# Designing a minibinder for 2-isopropylmalate synthase

The target is 2-isopropylmalate synthase from Bacilli.

Target sequence: MFKSIKLLRGDNAFAHSSGIHQDGLLKSRDAYEIVHPEDVGLDDMELVLTARSGRHAVKNALEKLGFSNLSTDEFEGIFEGFLKLADAKKEVYDHDLYVIVESYYEKHDASHKNATHYSDQFFDIEDLQVVSNTSFPSASVKVRKGNEVLKASAVGSGPIDALYSAIAEITSMDVKLVEYNINSVSRGKEALGKVKITIEHEGEKYMAKAADTDILKASALAYMNAINSIVVAKLTPVMN

Starting binder: MSDDRFIMVIDLPKDVDIIEVLDIVIELYNYLKKYDDVNIELKIRYDDDGYRIEIEGSDSDDDDEDDE

Predicted complex (target, then binder):
Amino acid sequence: MFKSIKLLRGDNAFAHSSGIHQDGLLKSRDAYEIVHPEDVGLDDMELVLTARSGRHAVKNALEKLGFSNLSTDEFEGIFEGFLKLADAKKEVYDHDLYVIVESYYEKHDASHKNATHYSDQFFDIEDLQVVSNTSFPSASVKVRKGNEVLKASAVGSGPIDALYSAIAEITSMDVKLVEYNINSVSRGKEALGKVKITIEHEGEKYMAKAADTDILKASALAYMNAINSIVVAKLTPVMN
Amino acid sequence: MSDDRFIMVIDLPKDVDIIEVLDIVIELYNYLKKYDDVNIELKIRYDDDGYRIEIEGSDSDDDDEDDE
Repeated sequence: MFKSIKLLRGDNAFAHSSGIHQDGLLKSRDAYEIVHPEDVGLDDMELVLTARSGRHAVKNALEKLGFSNLSTDEFEGIFEGFLKLADAKKEVYDHDLYVIVESYYEKHDASHKNATHYSDQFFDIEDLQVVSNTSFPSASVKVRKGNEVLKASAVGSGPIDALYSAIAEITSMDVKLVEYNINSVSRGKEALGKVKITIEHEGEKYMAKAADTDILKASALAYMNAINSIVVAKLTPVMN
Repeated sequence: MSDDRFIMVIDLPKDVDIIEVLDIVIELYNYLKKYDDVNIELKIRYDDDGYRIEIEGSDSDDDDEDDE
């Protein structure tokens, strides 16, 4: 049921755009700037790292997760793992940092072999298939959780409904989508779609991003990144 | 109006399933990116009265200033 639909063109776009034209100049300036935390309503928990992030940013993120007493050698080894992941993944989240730390100690410290395996708690989409352009949309996902491989499929009223339903069956989490944005960052068939998603779980909001030329894949990755942020919050409760 | 931008705003009530709306928005995005050299921004956000969908596009001739 639609409350209202407005098409802004010609005269309406101009009347609306006298504010938008001024906002358009501000938007143009904002388009040249990096994303501000206040633009996305984020605190430290929603800040993400990239291949452009320096040692200070990574060390600060690790300290917030409880890894604050790293030796120089430990930090440099973990930072090397971070750079490799950032080259492959573009955006590195707090859950990824847990896995990077785990991988470092598995290789370099036999006394940590019995430590908690963080990778067992996070969801990693290994593959997905979406059937669309039919009266019968469906999706299948293959998700790794540590050494466990989980698979689900669903039908839906559309491809995203099917895809998110399949993910929800695997994660068994009650989440509500509250915001979704797409930006095109290049043109034509090779247009890279940037997805930003905000979900709500138990009264708290979690934001994540992903980019892909396949917008359905970007949407699935963003959704899973947001779900993994919920898992991180359960590992690092606020009271400490 | 010759600034070659369009804005479409759709307001939906709070009881609409945002996931069903998202499928419609994605279909429109895929159509628009396929045939036109157009910069596209699509936003779905919660409004006081429900959901607001904003669709904004501009011609590719503006891309030299809007490239990121």

Every structure and binding effect here is a computed prediction, not a measurement.

## 1. Asp4 to Met, Val38 to Leu, Glu65 to Tyr

Binder Asp4 and Glu65 lie in loops and Val38 in the second strand, none steadily touching the target. Is this mutant positive, negative or null for affinity?

Prediction: positive, most likely, making it the incumbent. The pose shifts, but the new residues also lack steady contacts, leaving the gain unexplained.

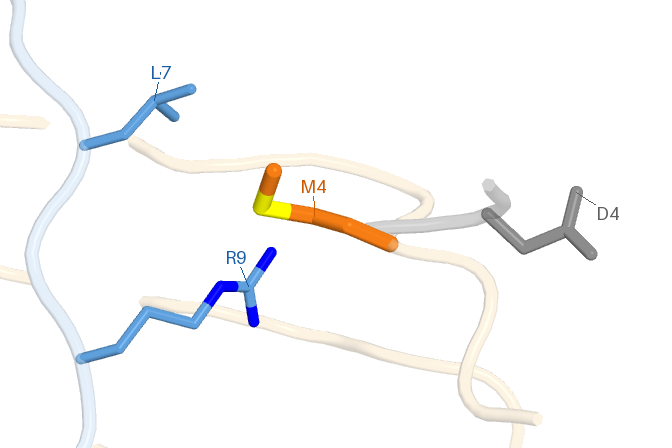
Asp4 to Met near target Leu7 and Arg9, with the old binder overlaid on the new pose (old side chain gray, new orange, target residues blue). Dashes in these pictures mark polar contacts in a single prediction; the text follows the consensus of the predictions, so the two can differ.

## 2. Asp23 to Glu, Ile40 to Ala

In the binder's helix, Asp23 nestles against target Gly158, Pro159 and Ile160, hydrogen-bonding to the backbone of Ile160 and Asp161. Binder Ile40 pairs backbones with target Ser184. How would you characterise the binding outcome?

Prediction: impaired binding. Glu23 keeps those contacts, but Ala40 loses the pairing. Alanine favors strands less than isoleucine does, which may loosen this edge.

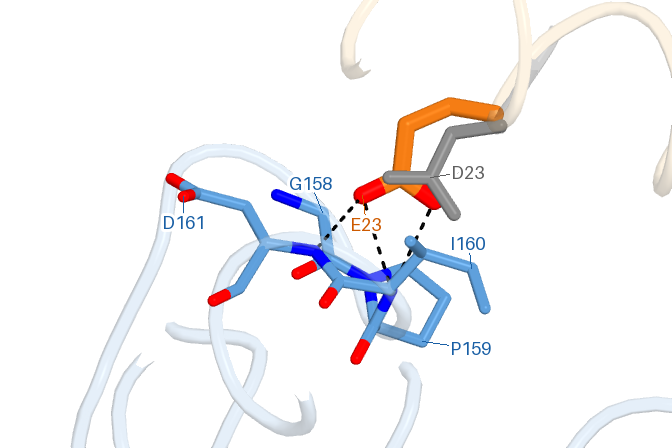
Asp23 to Glu beside target Gly158 through Asp161.

## 3. Ile7 to Val, Asp17 to Ser, Lys43 to Asn

Binder Ile7 grazes target Leu8, Asp17 has no steady partner, and Lys43, on the second strand, rests on target Asn181. How is binding affected?

Prediction: negatively. Asn43 hydrogen-bonds to target Glu179, while Val7 and Ser17 make no lasting contact. The pose shifts, and the contacts offer no clear culprit.

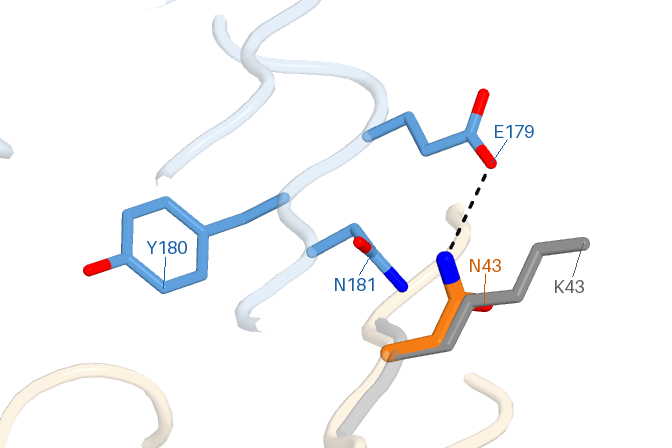
Lys43 to Asn beside target Glu179, Tyr180 and Asn181.

## 4. Ile26 to Val, Glu41 to Asp

Binder Ile26 packs from the helix against target Ile160, and Glu41 skims target Ile182 and Asn183. Is the effect on affinity positive, negative or null?

Prediction: null, most likely, so the incumbent stays. Both shorter residues keep their contacts, although others rearrange. Valine seems to supply enough hydrophobic surface for Ile160.

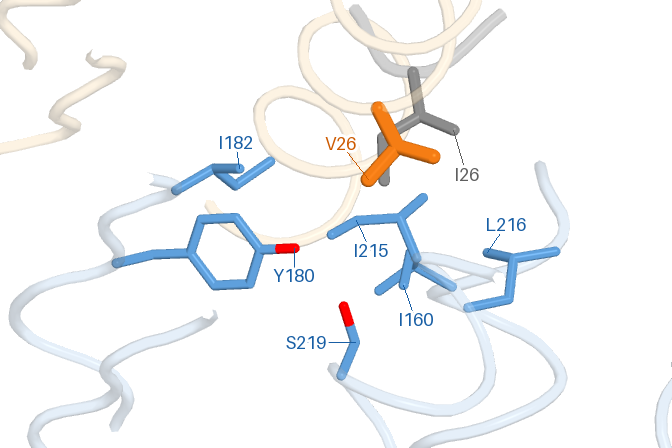
Ile26 to Val among target Ile160, Ile182, Ile215 and Leu216.

## 5. Glu41 to Asn, Lys43 to Asn

Binder Glu41 lightly touches target Ile182 and Asn183, while Lys43 lies against target Asn181. What is the binding outcome?

Prediction: improved binding, and both changes carry forward. Asn41 remains peripheral and Asn43 hydrogen-bonds to target Glu179. Binder Leu42 gains a backbone hydrogen bond to target Asn181, Arg45 a salt bridge to target Glu179, and Tyr65 contact with target Arg187. The small amides may suit this polar strand surface, although Asn43 also appeared in the losing third mutant.

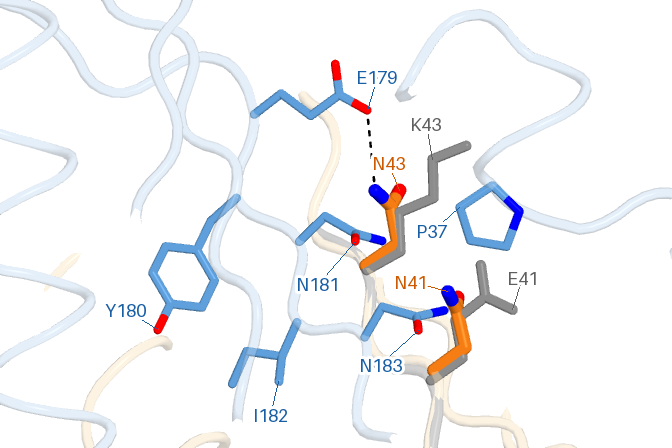
Glu41 to Asn and Lys43 to Asn along target Glu179 through Asn183.

## 6. Glu20 to Leu, Asn39 to Ile, Asn41 to Glu

Binder Glu20 leans on target Ser157. Asn39 brushes target Ser184 through Ser186, and Asn41 brushes target Asn181 through Asn183. How does binding respond?

Prediction: negatively. Leu20 scarcely reaches Ser157, Glu41 stays peripheral, and Ile39 meets target Arg187, which binder Tyr65 leaves. Hydrophobic side chains may suit these polar surroundings poorly, but reverting position 41 could also contribute.

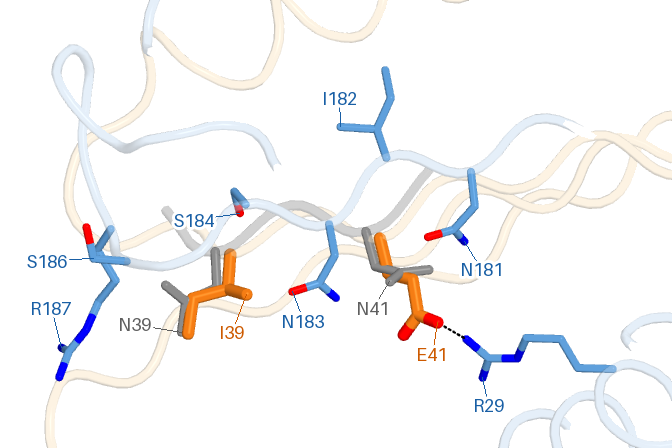
Asn39 to Ile and Asn41 to Glu near target Asn181 through Ser184, Ser186 and Arg187.

## 7. Phe6 to His, Asp36 to Phe, Arg45 to Lys

Binder Phe6 has no steady contact, loop residue Asp36 grazes target Ser186, and Arg45 forms a salt bridge with target Glu179. Would you rate this mutant positive, negative or null?

Prediction: negative for affinity, most likely. His6 and Phe36 find no partner, and Lys45 only skims target Val178 and Glu179. Binder Leu42 also loses its packing on target Ile182, and Asn43 its bond to Glu179, suggesting a generally looser strand.

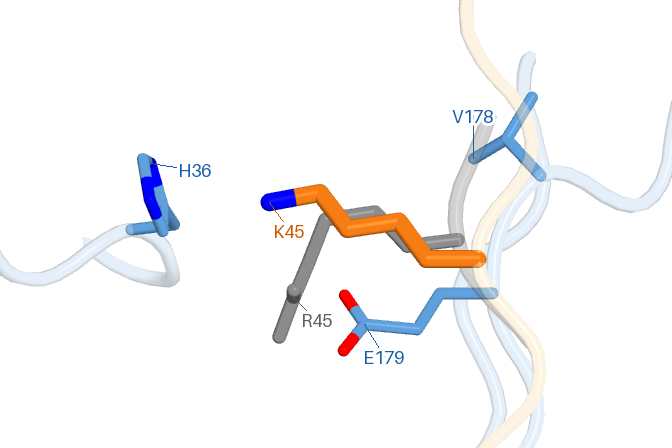
Arg45 to Lys beside target Val178 and Glu179.

## 8. Ile26 to Lys, Tyr65 to Arg

Binder Ile26 sits against target Ile160 and Tyr180. Tyr65 packs against and hydrogen-bonds to target Arg187. How would you describe the binding outcome?

Prediction: greatly impaired binding. Lys26 lies among target Ile160, Ile215 and Leu216, while Arg65 loses contact. Placing a charge in a hydrophobic patch is probably costly, though the change at 65 may share the blame.

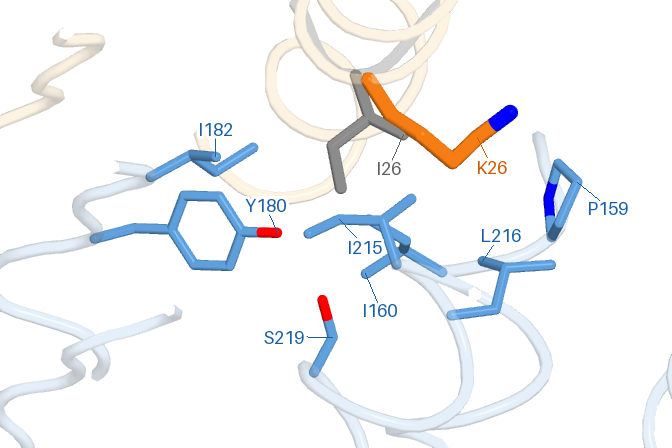
Ile26 to Lys among target Ile160, Tyr180, Ile215 and Leu216.

## 9. Ile7 to Val, Ile44 to Val

Binder Ile7 now has no steady contact, and Ile44 pairs backbones with target Tyr180. How is binding affected?

Prediction: hardly at all, and the incumbent stands. Val7 stays unengaged and Val44 keeps the pairing, as befits another strand-favoring residue. Gains along the binder's helix may offset contacts lost by its Leu42 and Arg45.

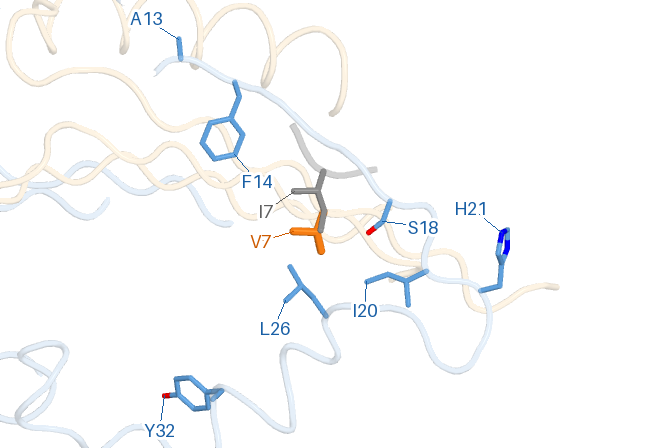
Ile7 to Val near target Phe14, Ile20 and His21.

## 10. Tyr29 to Gln, Ile44 to Arg

From the binder's helix, Tyr29 covers target Ile182, Ser184 and Ile215. Binder Ile44 makes the backbone pairing with target Tyr180. Is the change in affinity positive, negative or null?

Prediction: negative, most likely. The binder adopts a different pose. Gln29 still reaches both isoleucines but not Ser184, and Arg44 loses the pairing, merely grazing target Val178. Losing either the ring or the strand pairing could be responsible.

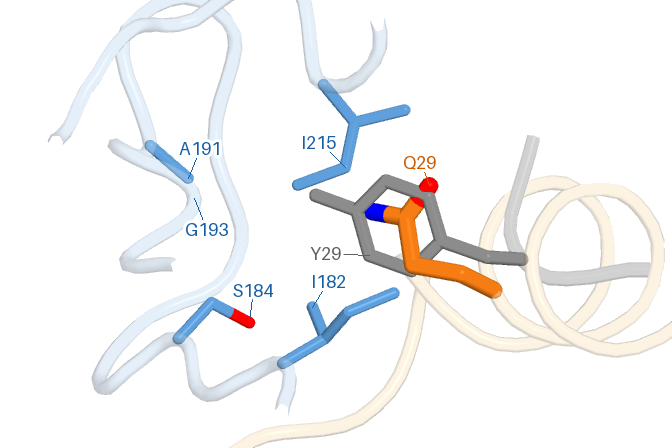
Tyr29 to Gln near target Ile182, Ser184 and Ile215.

## 11. Arg45 to Lys, Tyr46 to Leu

Binder Arg45 has its salt bridge to target Glu179. Tyr46 packs on target Lys176 and Val178 and pairs backbones with the latter. How would you characterise the outcome?

Prediction: improved binding, giving a new incumbent. Lys45 rests on Glu179 without the salt bridge, and Leu46 keeps both interactions with Val178. Binder Asn43 switches its hydrogen bond to target Asn181, and Tyr65 leaves target Arg187. Leucine may fit neatly against valine, but neither change is tested alone.

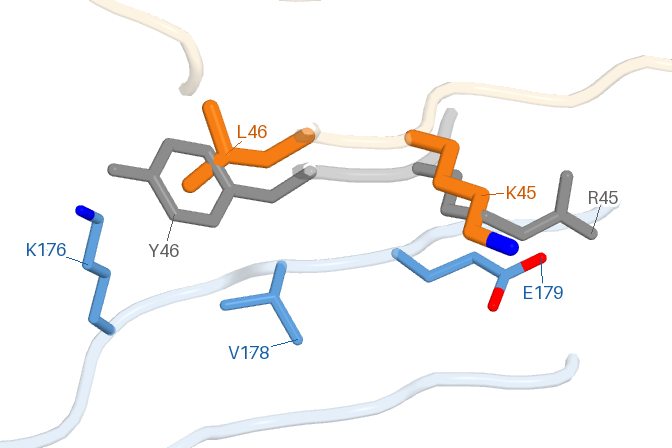
Arg45 to Lys and Tyr46 to Leu beside target Lys176, Val178 and Glu179.

## 12. Glu20 to Val, Ile24 to Met

In the binder's helix, Glu20 contacts target Ser157, while Ile24 has no steady partner. What happens to binding?

Prediction: very little, so neither change is kept. Val20 only brushes Ser157, while Met24 and binder Leu12 reach target Phe2. These contacts either matter little or cancel out.

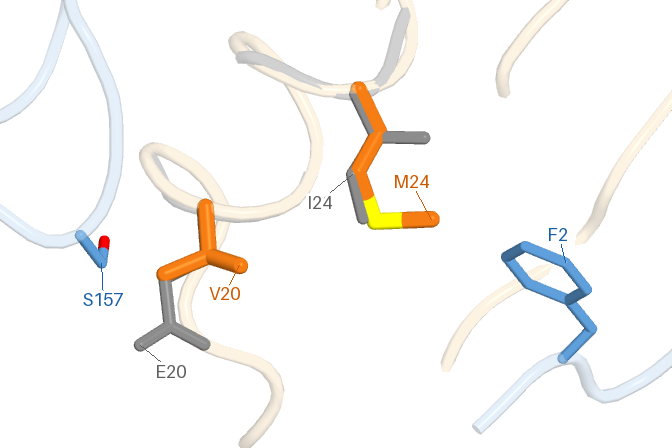
Glu20 to Val and Ile24 to Met with target Ser157 and Phe2.

## 13. Tyr29 to Ala, Ile40 to Val, Asp61 to Gln

Binder Tyr29 spans target Ile182, Ser184 and Ile215. Ile40 pairs backbones with Ser184, and loop residue Asp61 makes a backbone hydrogen bond with target Arg187. Is this positive, negative or null for affinity?

Prediction: strongly negative, most likely. Ala29 and Gln61 lose contact, Val40 loses the pairing, and binder Leu22 comes off target Ile160. Removing the ring plausibly leaves a hydrophobic surface uncovered, compounding the strand's loss.

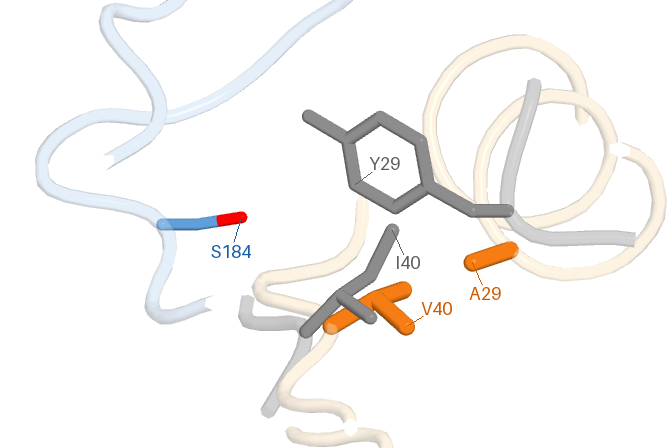
Tyr29 to Ala and Ile40 to Val near target Ser184.

## 14. Leu46 to Arg, Asp61 to Thr, Asp64 to Glu

Binder Leu46 packs and pairs with target Val178, Asp61 bonds to target Arg187, and Asp64 has no steady contact. What is the binding outcome?

Prediction: essentially unchanged binding, and the incumbent remains. Arg46 keeps the backbone pairing without the packing, and Thr61 and Glu64 are unengaged. Binder Asn43 regains its bond to target Glu179. The Arg187 contact appears dispensable, as does leucine's packing.

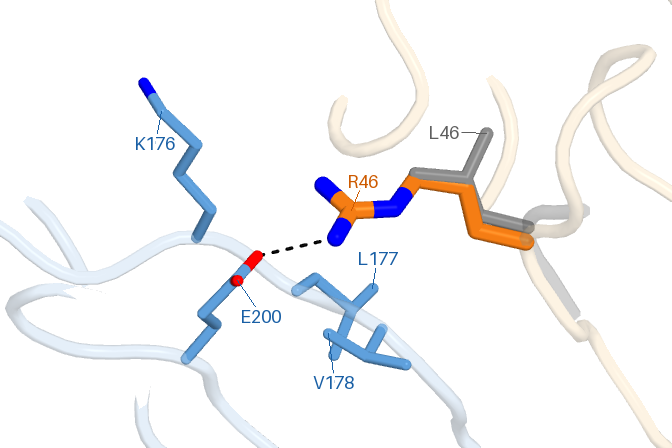
Leu46 to Arg near target Lys176, Leu177 and Val178.

## 15. Lys33 to Leu, Asn43 to Arg, Ile44 to Thr

Binder Lys33 hydrogen-bonds from the helix to target Thr213's backbone. Asn43 bonds to target Asn181, and Ile44 pairs with target Tyr180. How is binding affected?

Prediction: negatively. Leu33 only grazes target Ser184 and Ala191, and Arg43 touches Asn181 without bonding. Thr44 keeps the pairing and adds contacts with Tyr180 and Asn181, but binder Leu22 leaves target Ile160. The lost side-chain hydrogen bonds and helix packing may outweigh those gains.

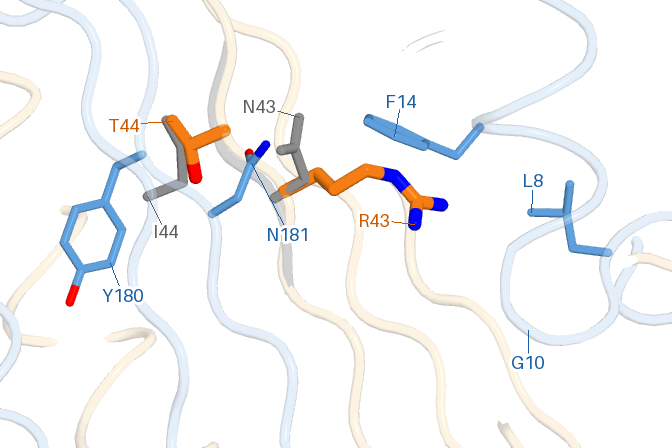
Asn43 to Arg and Ile44 to Thr beside target Tyr180 and Asn181.

## 16. Asn39 to Val, Ile44 to Val

Binder Asn39 now rests on target Val185 and hydrogen-bonds to the backbone of Ser186. Binder Ile44 pairs with target Tyr180. Positive, negative or null for affinity?

Prediction: negative, most likely. Val44 preserves the pairing, while Val39 touches Ser186 but has no polar side chain to bond with. Since Val44 was tolerated earlier, position 39 is the likelier cause.

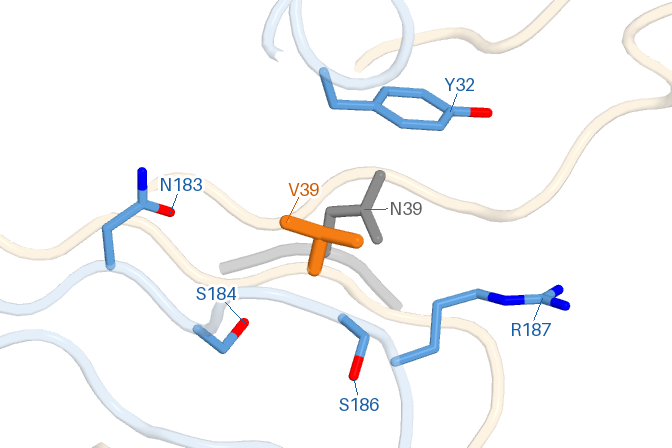
Asn39 to Val near target Ser184, Ser186 and Arg187.

## 17. Ile24 to Met, Tyr35 to Leu

Binder Ile24 has no steady contact, and Tyr35, in the loop after the helix, just brushes target Ser186. How would you characterise the binding outcome?

Prediction: greatly impaired binding. Neither new residue holds the target, and binder Tyr29 slips off target Ser184. These contacts hardly explain so large a drop. Met24 was tolerated earlier, so Tyr35 may help shape the binder itself.

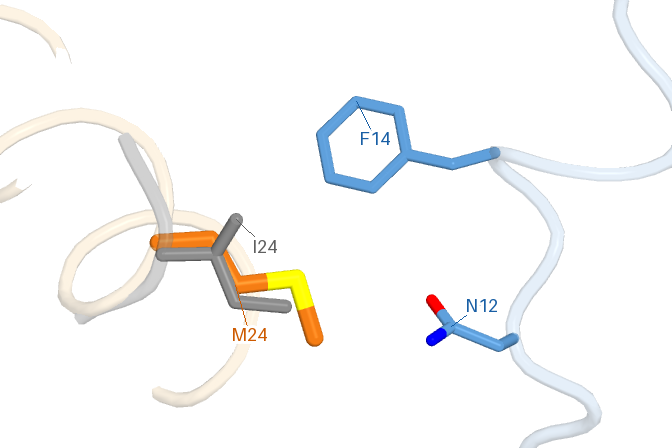
Ile24 to Met near target Asn12 and Phe14.

## What this target wants

The best design is mutant 11, predicted to bind far better than the start, with a confidently modelled interface. It carries Met4, Leu38, Asn41, Asn43, Lys45, Leu46 and Tyr65.

Final binder: MSDMRFIMVIDLPKDVDIIEVLDIVIELYNYLKKYDDLNINLNIKLDDDGYRIEIEGSDSDDDDYDDE

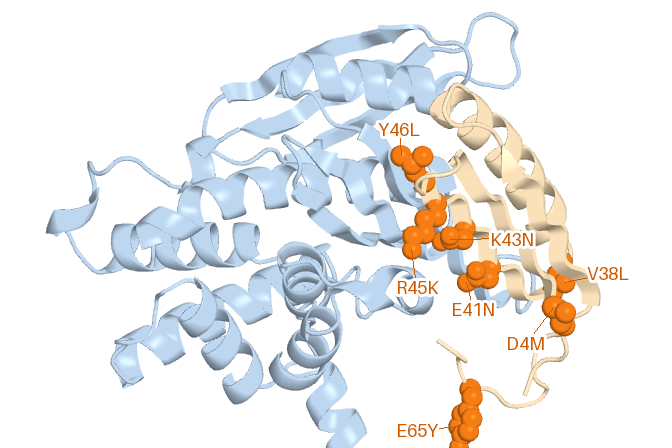
The final complex, with the target pale blue, the binder pale orange and side chains that differ from the start as orange spheres.

The predictions favor a binder strand laid along target Val178 through Ser184, paired through the backbones of binder positions 40, 42, 44 and 46. They favor isoleucine at 40 and 44, leucine at 42 and 46, and asparagine at 39, 41 and 43, along the target's polar strand surface. A salt bridge from position 45 appears optional.

They also favor a helix that covers the neighboring hydrophobic patch. Binder Ile19, Leu22 and Ile26 gather around target Ile160, and Tyr29 covers target Ile182 and Ile215. Binder Asp23 and Lys33 add hydrogen bonds to the target's backbone.

Because the changes came in groups, the cautions are inferences. The predictions disfavor a charge at binder position 26, a smaller residue at 29 or 40, a hydrophobic residue at 39, and anything that breaks the strand pairing. They also favor keeping Tyr35, however little of the target it touches.